Scientist: What sort of surface does this minibinder cover on its target, an HNH domain-containing protein from Clostridia?

Colleague: A patch of helices and loops, mixing hydrophobic side chains with exposed backbone and some acidic groups. Two binder helices lie across it. All structures and outcomes here are computed rather than measured, so real binding may differ.

Scientist: The target sequence is: MKQRDKERYRIYDQNARDQKSKTFYDSREWQLTRSDILSVCGIDVYVYMTEGVILAADTVHHIIPLKEAWDKRCDKQNLMPLHHDTHSKIEQMYKKERPVMEKKLAKMLVDFYTQTGGAV

The starting binder is: MTREERYAELKRYLDAYFGLQMAAAAVGALLHDRRKELKKAGRLGAEYEEVKELIKDTNEYYRRVQKPIMRVKARMDALQ

The two are predicted to dock like this:
Amino acid sequence: MKQRDKERYRIYDQNARDQKSKTFYDSREWQLTRSDILSVCGIDVYVYMTEGVILAADTVHHIIPLKEAWDKRCDKQNLMPLHHDTHSKIEQMYKKERPVMEKKLAKMLVDFYTQTGGAV
Amino acid sequence: MTREERYAELKRYLDAYFGLQMAAAAVGALLHDRRKELKKAGRLGAEYEEVKELIKDTNEYYRRVQKPIMRVKARMDALQ
């Protein structure tokens, strides 16, 4: 396979995965999953666990991103309720130390459900 | 009552309990903002301590509301 063909394949493959993610976020499967999570836990988990404050959530963050673990796209243990400002801050932290943040948030979500009587 | 009717009834309970959770979040946001204001102003006296206690009370209320939410959710899950 020529070098330019490998580069074109990489661009095509990346675009296909981006479109798959956009299609998923518009899907009824996602809308039902998001609604189910937020109807039980409508607060920002990160702020609660780090600052001890209850703030409303308006987004659901994939702890392990769709591109890394498609099979966990609707796994509630992989889905953290956040306020959109918190979500933005976490995305910046992922740029620096993604595997560390994925581990930290996964443990934090389990700990949160344990503290508040939730089920994982 | 059918499974579908029971699920819908439980969903109505869950939605009502969610309203209580959101009331706690609204109070929490106000208290958080006030605590930040007082800290920025260096006003760490009686009002600051009162705000901290109200935050603790609000968090306790949230935790109390979570119990019936989780109980209702468990019943809804059992119907699926």
């Amino acid at each position: 396979m020529k070098q330019r063909d490998k580069e074109r394949y990489r661009i095509y493959d990346q675009n296909a995965r981006d479109q798959k993610s956009k299609t998923f976020y518009d899907s009824r499967e996602w809308q039902l999953t998001r609604s189910d999570i937020l109807s039980v836990c409508g607060i920002d988990v990160y702020v609660y666990m780090t600052e001890g404050v209850i703030l409303a959530a308006d987004t659901v963050h994939h702890i392990i991103p769709l591109k890394e673990a498609w099979d966990k796209r609707c796994d509630k243990q992989n889905l953290m309720p956040l306020h959109h400002d918190t979500h933005s801050k976490i995305e910046q932290m992922y740029k620096k130390e993604r595997p560390v943040m994925e581990k930290k948030l996964a443990k934090m979500l389990v700990d949160f459900y344990t503290q508040t009587g939730g089920a994982v | 009552m059918t499974r579908e009717e029971r699920y819908a009834e439980l969903k109505r309970y869950l939605d009502a309990y969610f309203g209580l959770q959101m009331a706690a979040a609204a109070v929490g946001a106000l208290l958080h903002d006030r605590r930040k204001e007082l800290k920025k102003a260096g006003r760490l006296g009686a009002e600051y301590e009162e705000v901290k206690e109200l935050i603790k009370d609000t968090n306790e209320y949230y935790r109390r509301v979570q119990k019936p939410i989780m109980r209702v959710k468990a019943r809804m899950d059992a119907l699926q």

We'll call the best design so far the parent, and every edit is to the binder. What does Y62W do?

Colleague: Predicted affinity increases greatly, and this mutant becomes the parent. On helix 2, tryptophan meets the same target residues as tyrosine: I43, I54, F112 and T116. Its larger ring probably covers this mostly hydrophobic patch more fully. Binder H32 also gains contact with target L55.

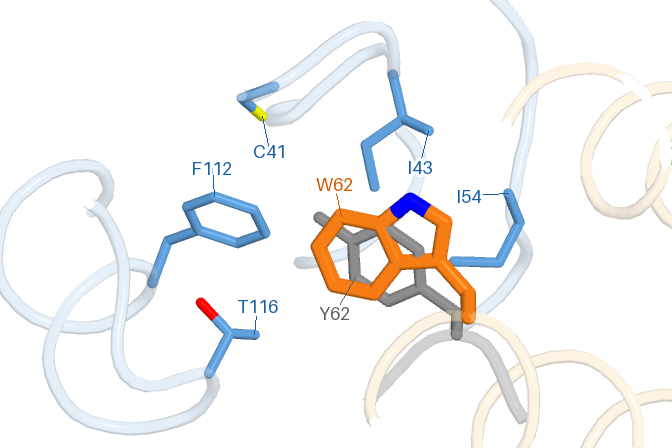
Y62W near target I43, I54, F112 and T116, with the old side chain gray, the new one orange and target residues blue. Only one of the repeated predictions is pictured each time, with dashes for its possible hydrogen bonds; the text goes by what most predictions agree on, which may be fewer bonds.

Scientist: What about L14S, on helix 1?

Colleague: It scores level with the parent, which stays. Leucine only grazes target S39 and serine makes no lasting contact, so there seems little to lose.

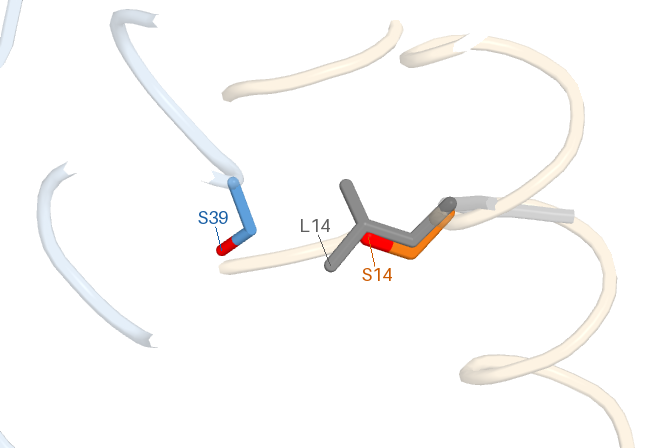
L14S beside target S39.

Scientist: And M22E together with M70F?

Colleague: The pair is expected to reduce affinity sharply and is dropped. On helix 1, glutamate loses methionine's contact with target G42. On helix 2, phenylalanine keeps target V40 and G118, trading A119 for Y113, T116 and G117. Binder A25 and H32 also lose touch with target L55 and E51, respectively. Neither edit can be blamed alone.

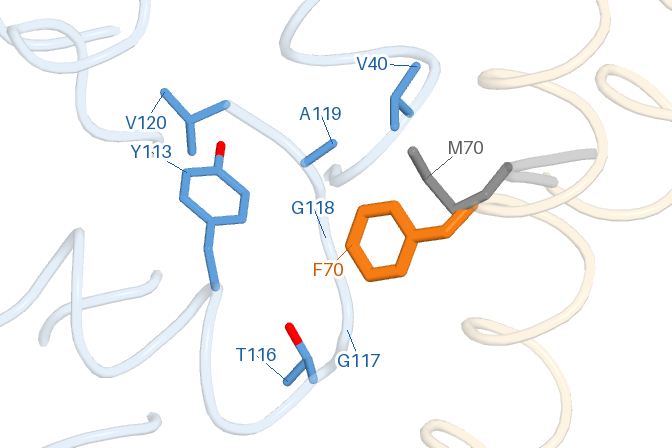
M70F among target V40, Y113 and T116 through V120.

Scientist: How does A24L with M70L fare?

Colleague: Predicted affinity hardly moves, so neither is kept. Position 24, on helix 1, only brushes target I54 with either side chain. Leucine at 70 gives up target V40 and A119, keeps G118 and adds G117, which suggests some latitude there.

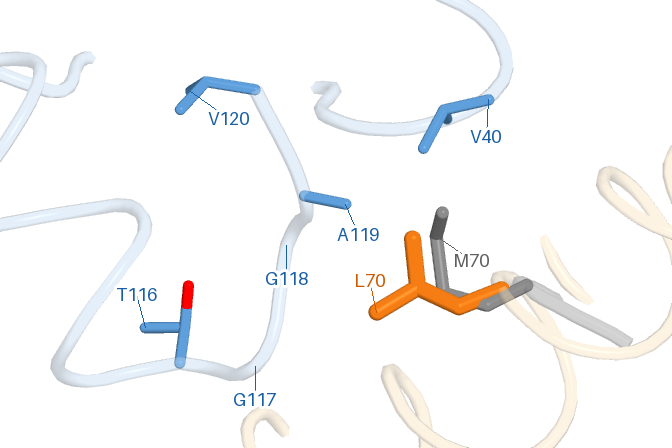
M70L near target V40, G117, G118 and A119.

Scientist: What happens with Q21L?

Colleague: This mutant scores far below the parent. From helix 1, glutamine hydrogen-bonds to the backbone of target V40 and G42, whereas leucine merely skims V40 and C41. Removing the amide probably leaves those backbone groups without a partner.

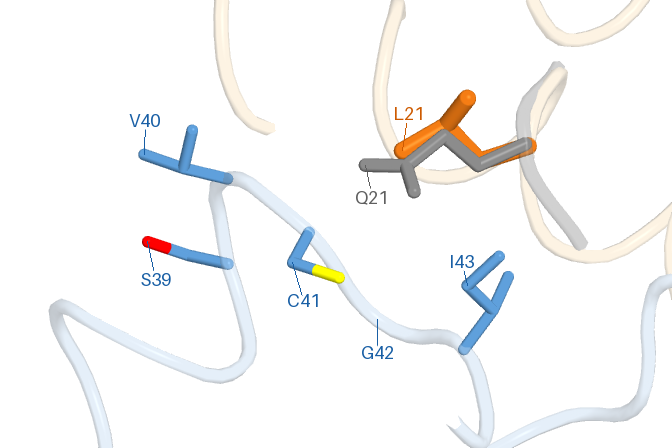
Q21L beside target V40, C41 and G42.

Scientist: And F18Y?

Colleague: Predicted affinity decreases steeply. The helix 1 phenylalanine rests against target S39, but with tyrosine the binder cannot be placed reliably. The added hydroxyl may be hard to accommodate, though there are no dependable contacts to show why.

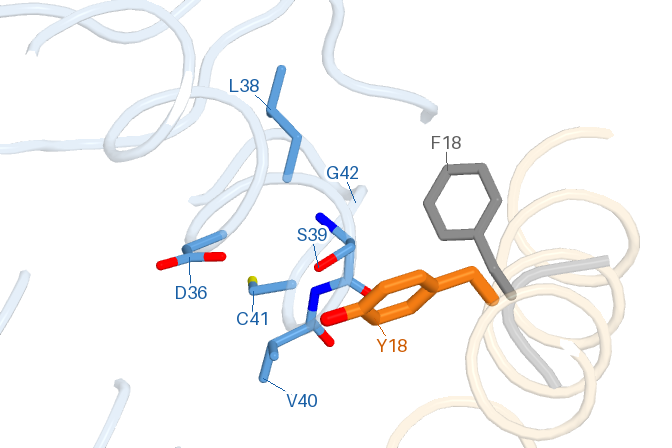
F18Y laid onto the parent's pose, near target L38, S39 and G42.

Scientist: What does R35Y do?

Colleague: It is expected to reduce affinity greatly. Arginine reaches from helix 1 to hydrogen-bond with the backbone of target E51. Tyrosine finds no stable partner, and binder A25 loses target L55. A long, flexible hydrogen-bond donor seems to suit this spot.

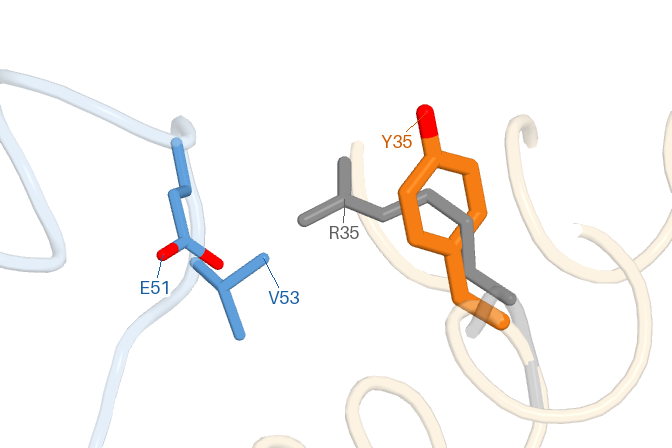
R35Y near target E51 and V53.

Scientist: How about Q21Y?

Colleague: It scores far below the parent. Glutamine's bonds to the target backbone at V40 and G42 give way to an uncertain binding arrangement. Taken with leucine, this suggests that a slender polar side chain fits better than a branched hydrophobe or a ring.

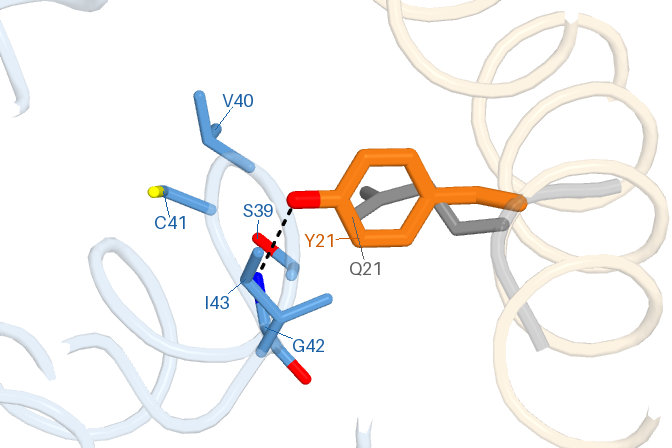
Q21Y beside target S39 through I43.

Scientist: And A25L, on the same helix?

Colleague: There is a large decrease in predicted affinity. Alanine sits against target L55 and A56, and leucine adds I43 and I54. But binder Q21 and M22 both lose target G42, and binder H32 loses target E51. The extra bulk probably wedges the helix away from the surface.

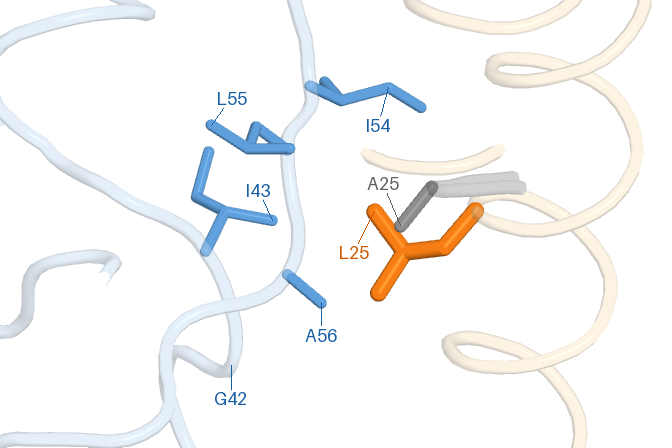
A25L among target I43, I54, L55 and A56.

Scientist: So the parent still carries only Y62W. What about I69K with K73Y?

Colleague: Expected affinity is about the same, and the parent stays. On helix 2, position 69 swaps packing against target V40 for hydrogen bonds to the S39 and V40 backbone. Position 73 still touches target V40, but trades its salt bridge with target D36 for packing there and hydrogen bonds to D36 and K76. Binder F18 gains target G42, while binder Q21 loses its backbone bonds and binder W62 loses target F112. Gains and losses may cancel.

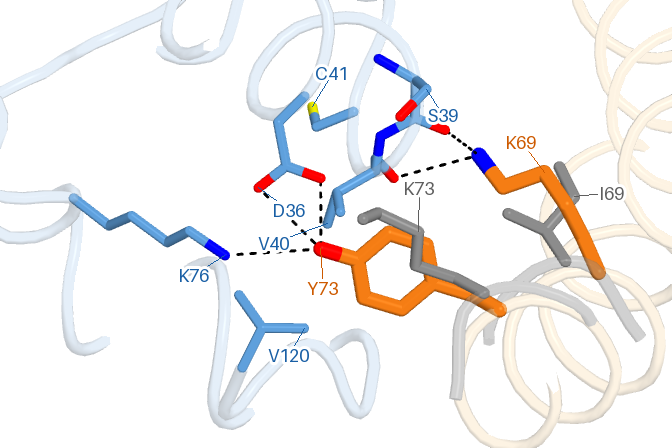
K73Y and I69K near target D36, S39, V40 and K76.

Scientist: What comes of L14F with R63F?

Colleague: The pair is expected to enhance affinity, and this mutant becomes the parent. Binder F14 settles against target S39, which leucine only grazes. On helix 2, F63 replaces arginine's hydrogen bond to target Y48 with packing against Y48 and T116, plausibly a good setting for a ring. Binder N59 and Q66 gain bonds to the target backbone at I54 and A119, respectively, and binder W62 reaches target V120. Binder M22 loses target G42, and binder Q21 loses its backbone bonds, so those appear dispensable here. The credit belongs to the pair.

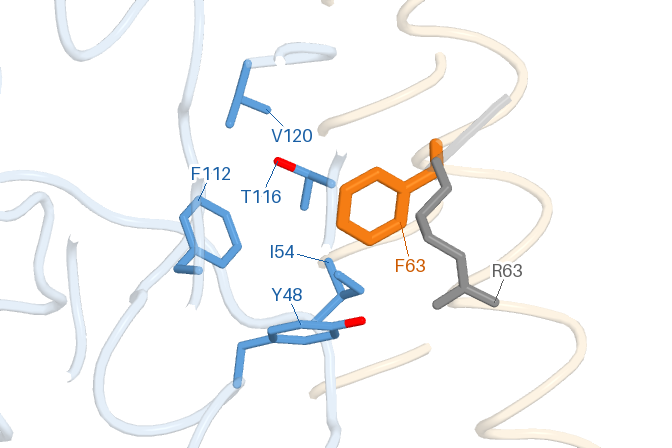
R63F near target Y48, F112 and T116.

Scientist: And K39R?

Colleague: Predicted affinity is essentially unchanged, so lysine stays. On helix 1 it has no persistent contact, while arginine forms a salt bridge with target E51, as does binder R35 in this mutant. The contacts don't explain why no benefit follows.

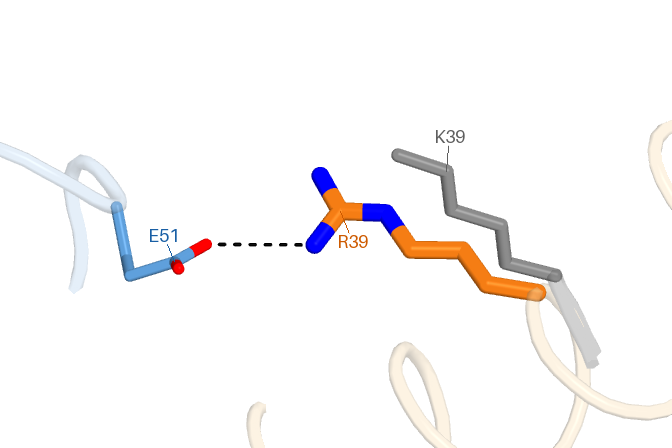
K39R beside target E51.

Scientist: What about R35M combined with F63R?

Colleague: That mutant scores far below the parent. Methionine cannot make arginine's bond to the target E51 backbone and only brushes E51 and V53. Arginine at 63 again hydrogen-bonds to target Y48, giving up the ring's packing. Binder N59 loses its bond to target I54, binder W62 loses target V120, and binder H32 switches from packing to hydrogen bonding with target E51. Both edits may contribute.

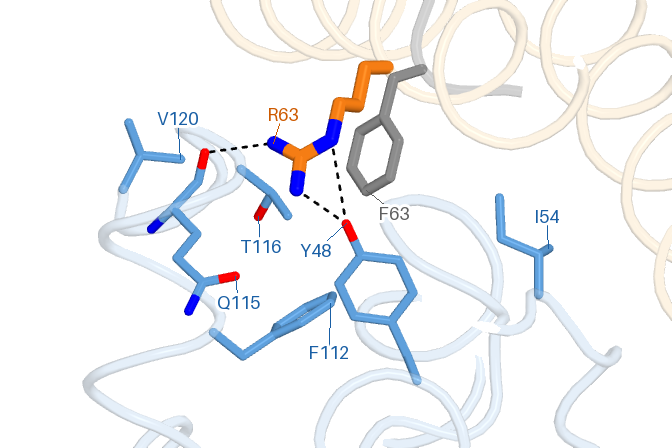
F63R near target Y48, I54 and T116.

Scientist: How do F18L and A29V fare together?

Colleague: Predicted affinity decreases sharply. In the parent's helix 1, F18 lies against target S39 and A29 lightly touches target I54 and L55. The mutant has no trustworthy placement, so the cause could be the missing ring, crowding by valine, or both.

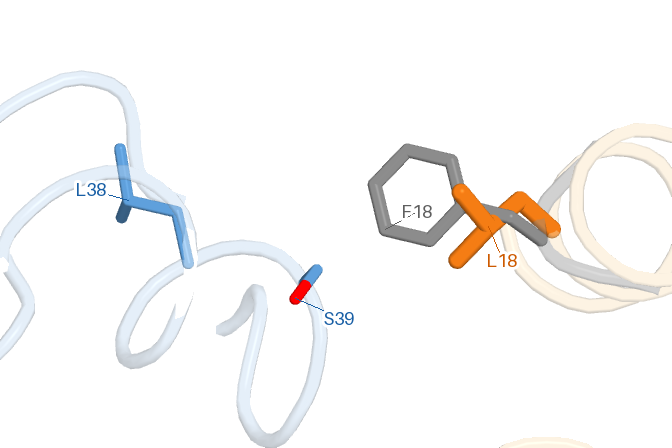
F18L beside target L38 and S39.

Scientist: And N59Q, on helix 2?

Colleague: A large reduction in affinity is expected. Asparagine bonds to the backbone of target G52 and I54 and nestles against I54, while the glutamine mutant's position is uncertain. Both carry an amide, so the extra carbon probably puts it out of register with the loop.

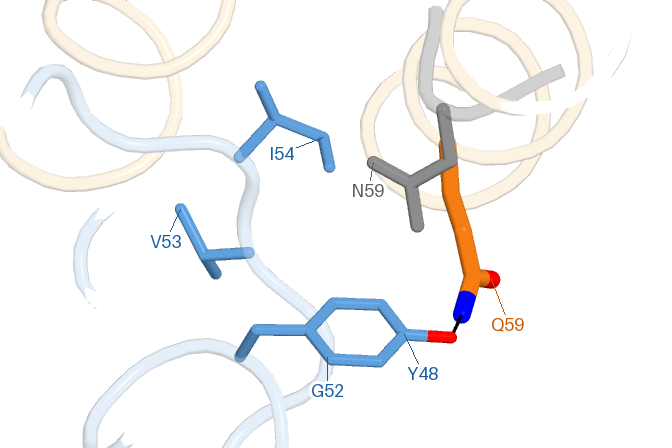
N59Q near target G52, V53 and I54.

Scientist: What does A25S do?

Colleague: It scores on a par with the parent and isn't carried forward. Serine keeps alanine's contact with target A56 but loses L55. Given the result with leucine, small size seems to matter more here than polarity.

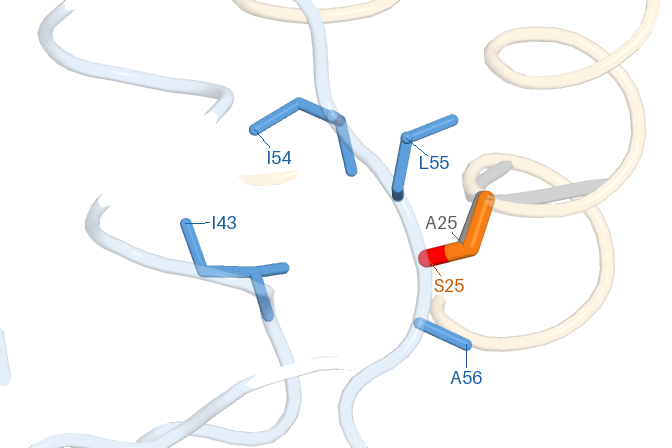
A25S beside target L55 and A56.

Scientist: And W62L?

Colleague: Predicted affinity decreases greatly, so tryptophan stays. It spans target I43, I54 and V120, whereas leucine yields no reliable complex. Considering tyrosine too, this patch appears to favor a broad aromatic face.

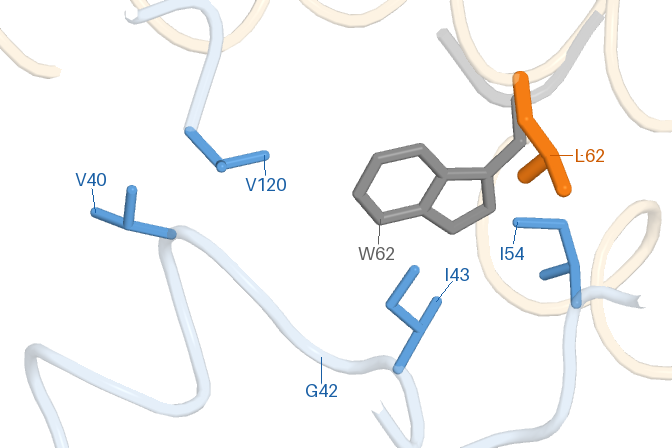
W62L laid onto the parent's pose, near target I43, I54 and V120.

Scientist: Which design ranks best overall?

Colleague: The one carrying Y62W, L14F and R63F, which scores far above the start and has a confidently predicted interface. Its sequence is: MTREERYAELKRYFDAYFGLQMAAAAVGALLHDRRKELKKAGRLGAEYEEVKELIKDTNEYWFRVQKPIMRVKARMDALQ

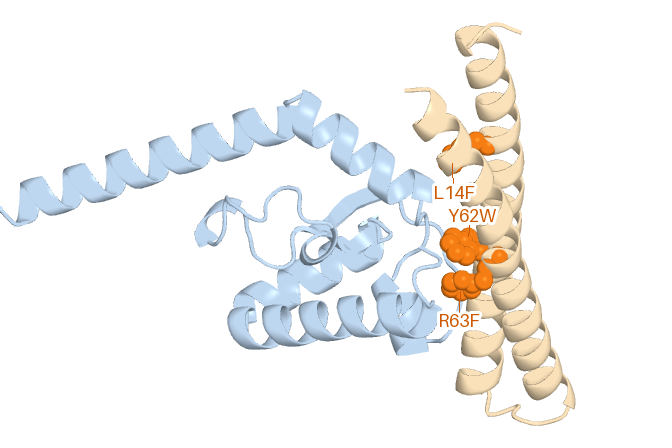
The final complex, with the target pale blue, the binder pale orange and the side chains from L14F, Y62W and R63F as orange spheres.

Scientist: So what does this target want from a binder?

Colleague: The predictions favor aromatic packing surrounded by hydrogen bonds to the target's backbone. On binder helix 2, that means tryptophan at 62 over target I43 and I54, phenylalanine at 63 against target Y48, and asparagine at 59 reaching the loop backbone. Binder Q66, M70 and K73 add contacts around target V40, with some apparent freedom at 70 and 73.

On helix 1, they favor phenylalanine at 18, glutamine at 21, a small residue at 25 and arginine at 35. Phenylalanine at 14 is supported only alongside the one at 63.

They argue against bulk at 25, a hydroxyl on the ring at 18, leucine or tyrosine at 21, a longer amide at 59, and giving up the arginine at 35 or the large ring at 62. Extra contacts alone, even salt bridges to target E51, need not raise predicted affinity.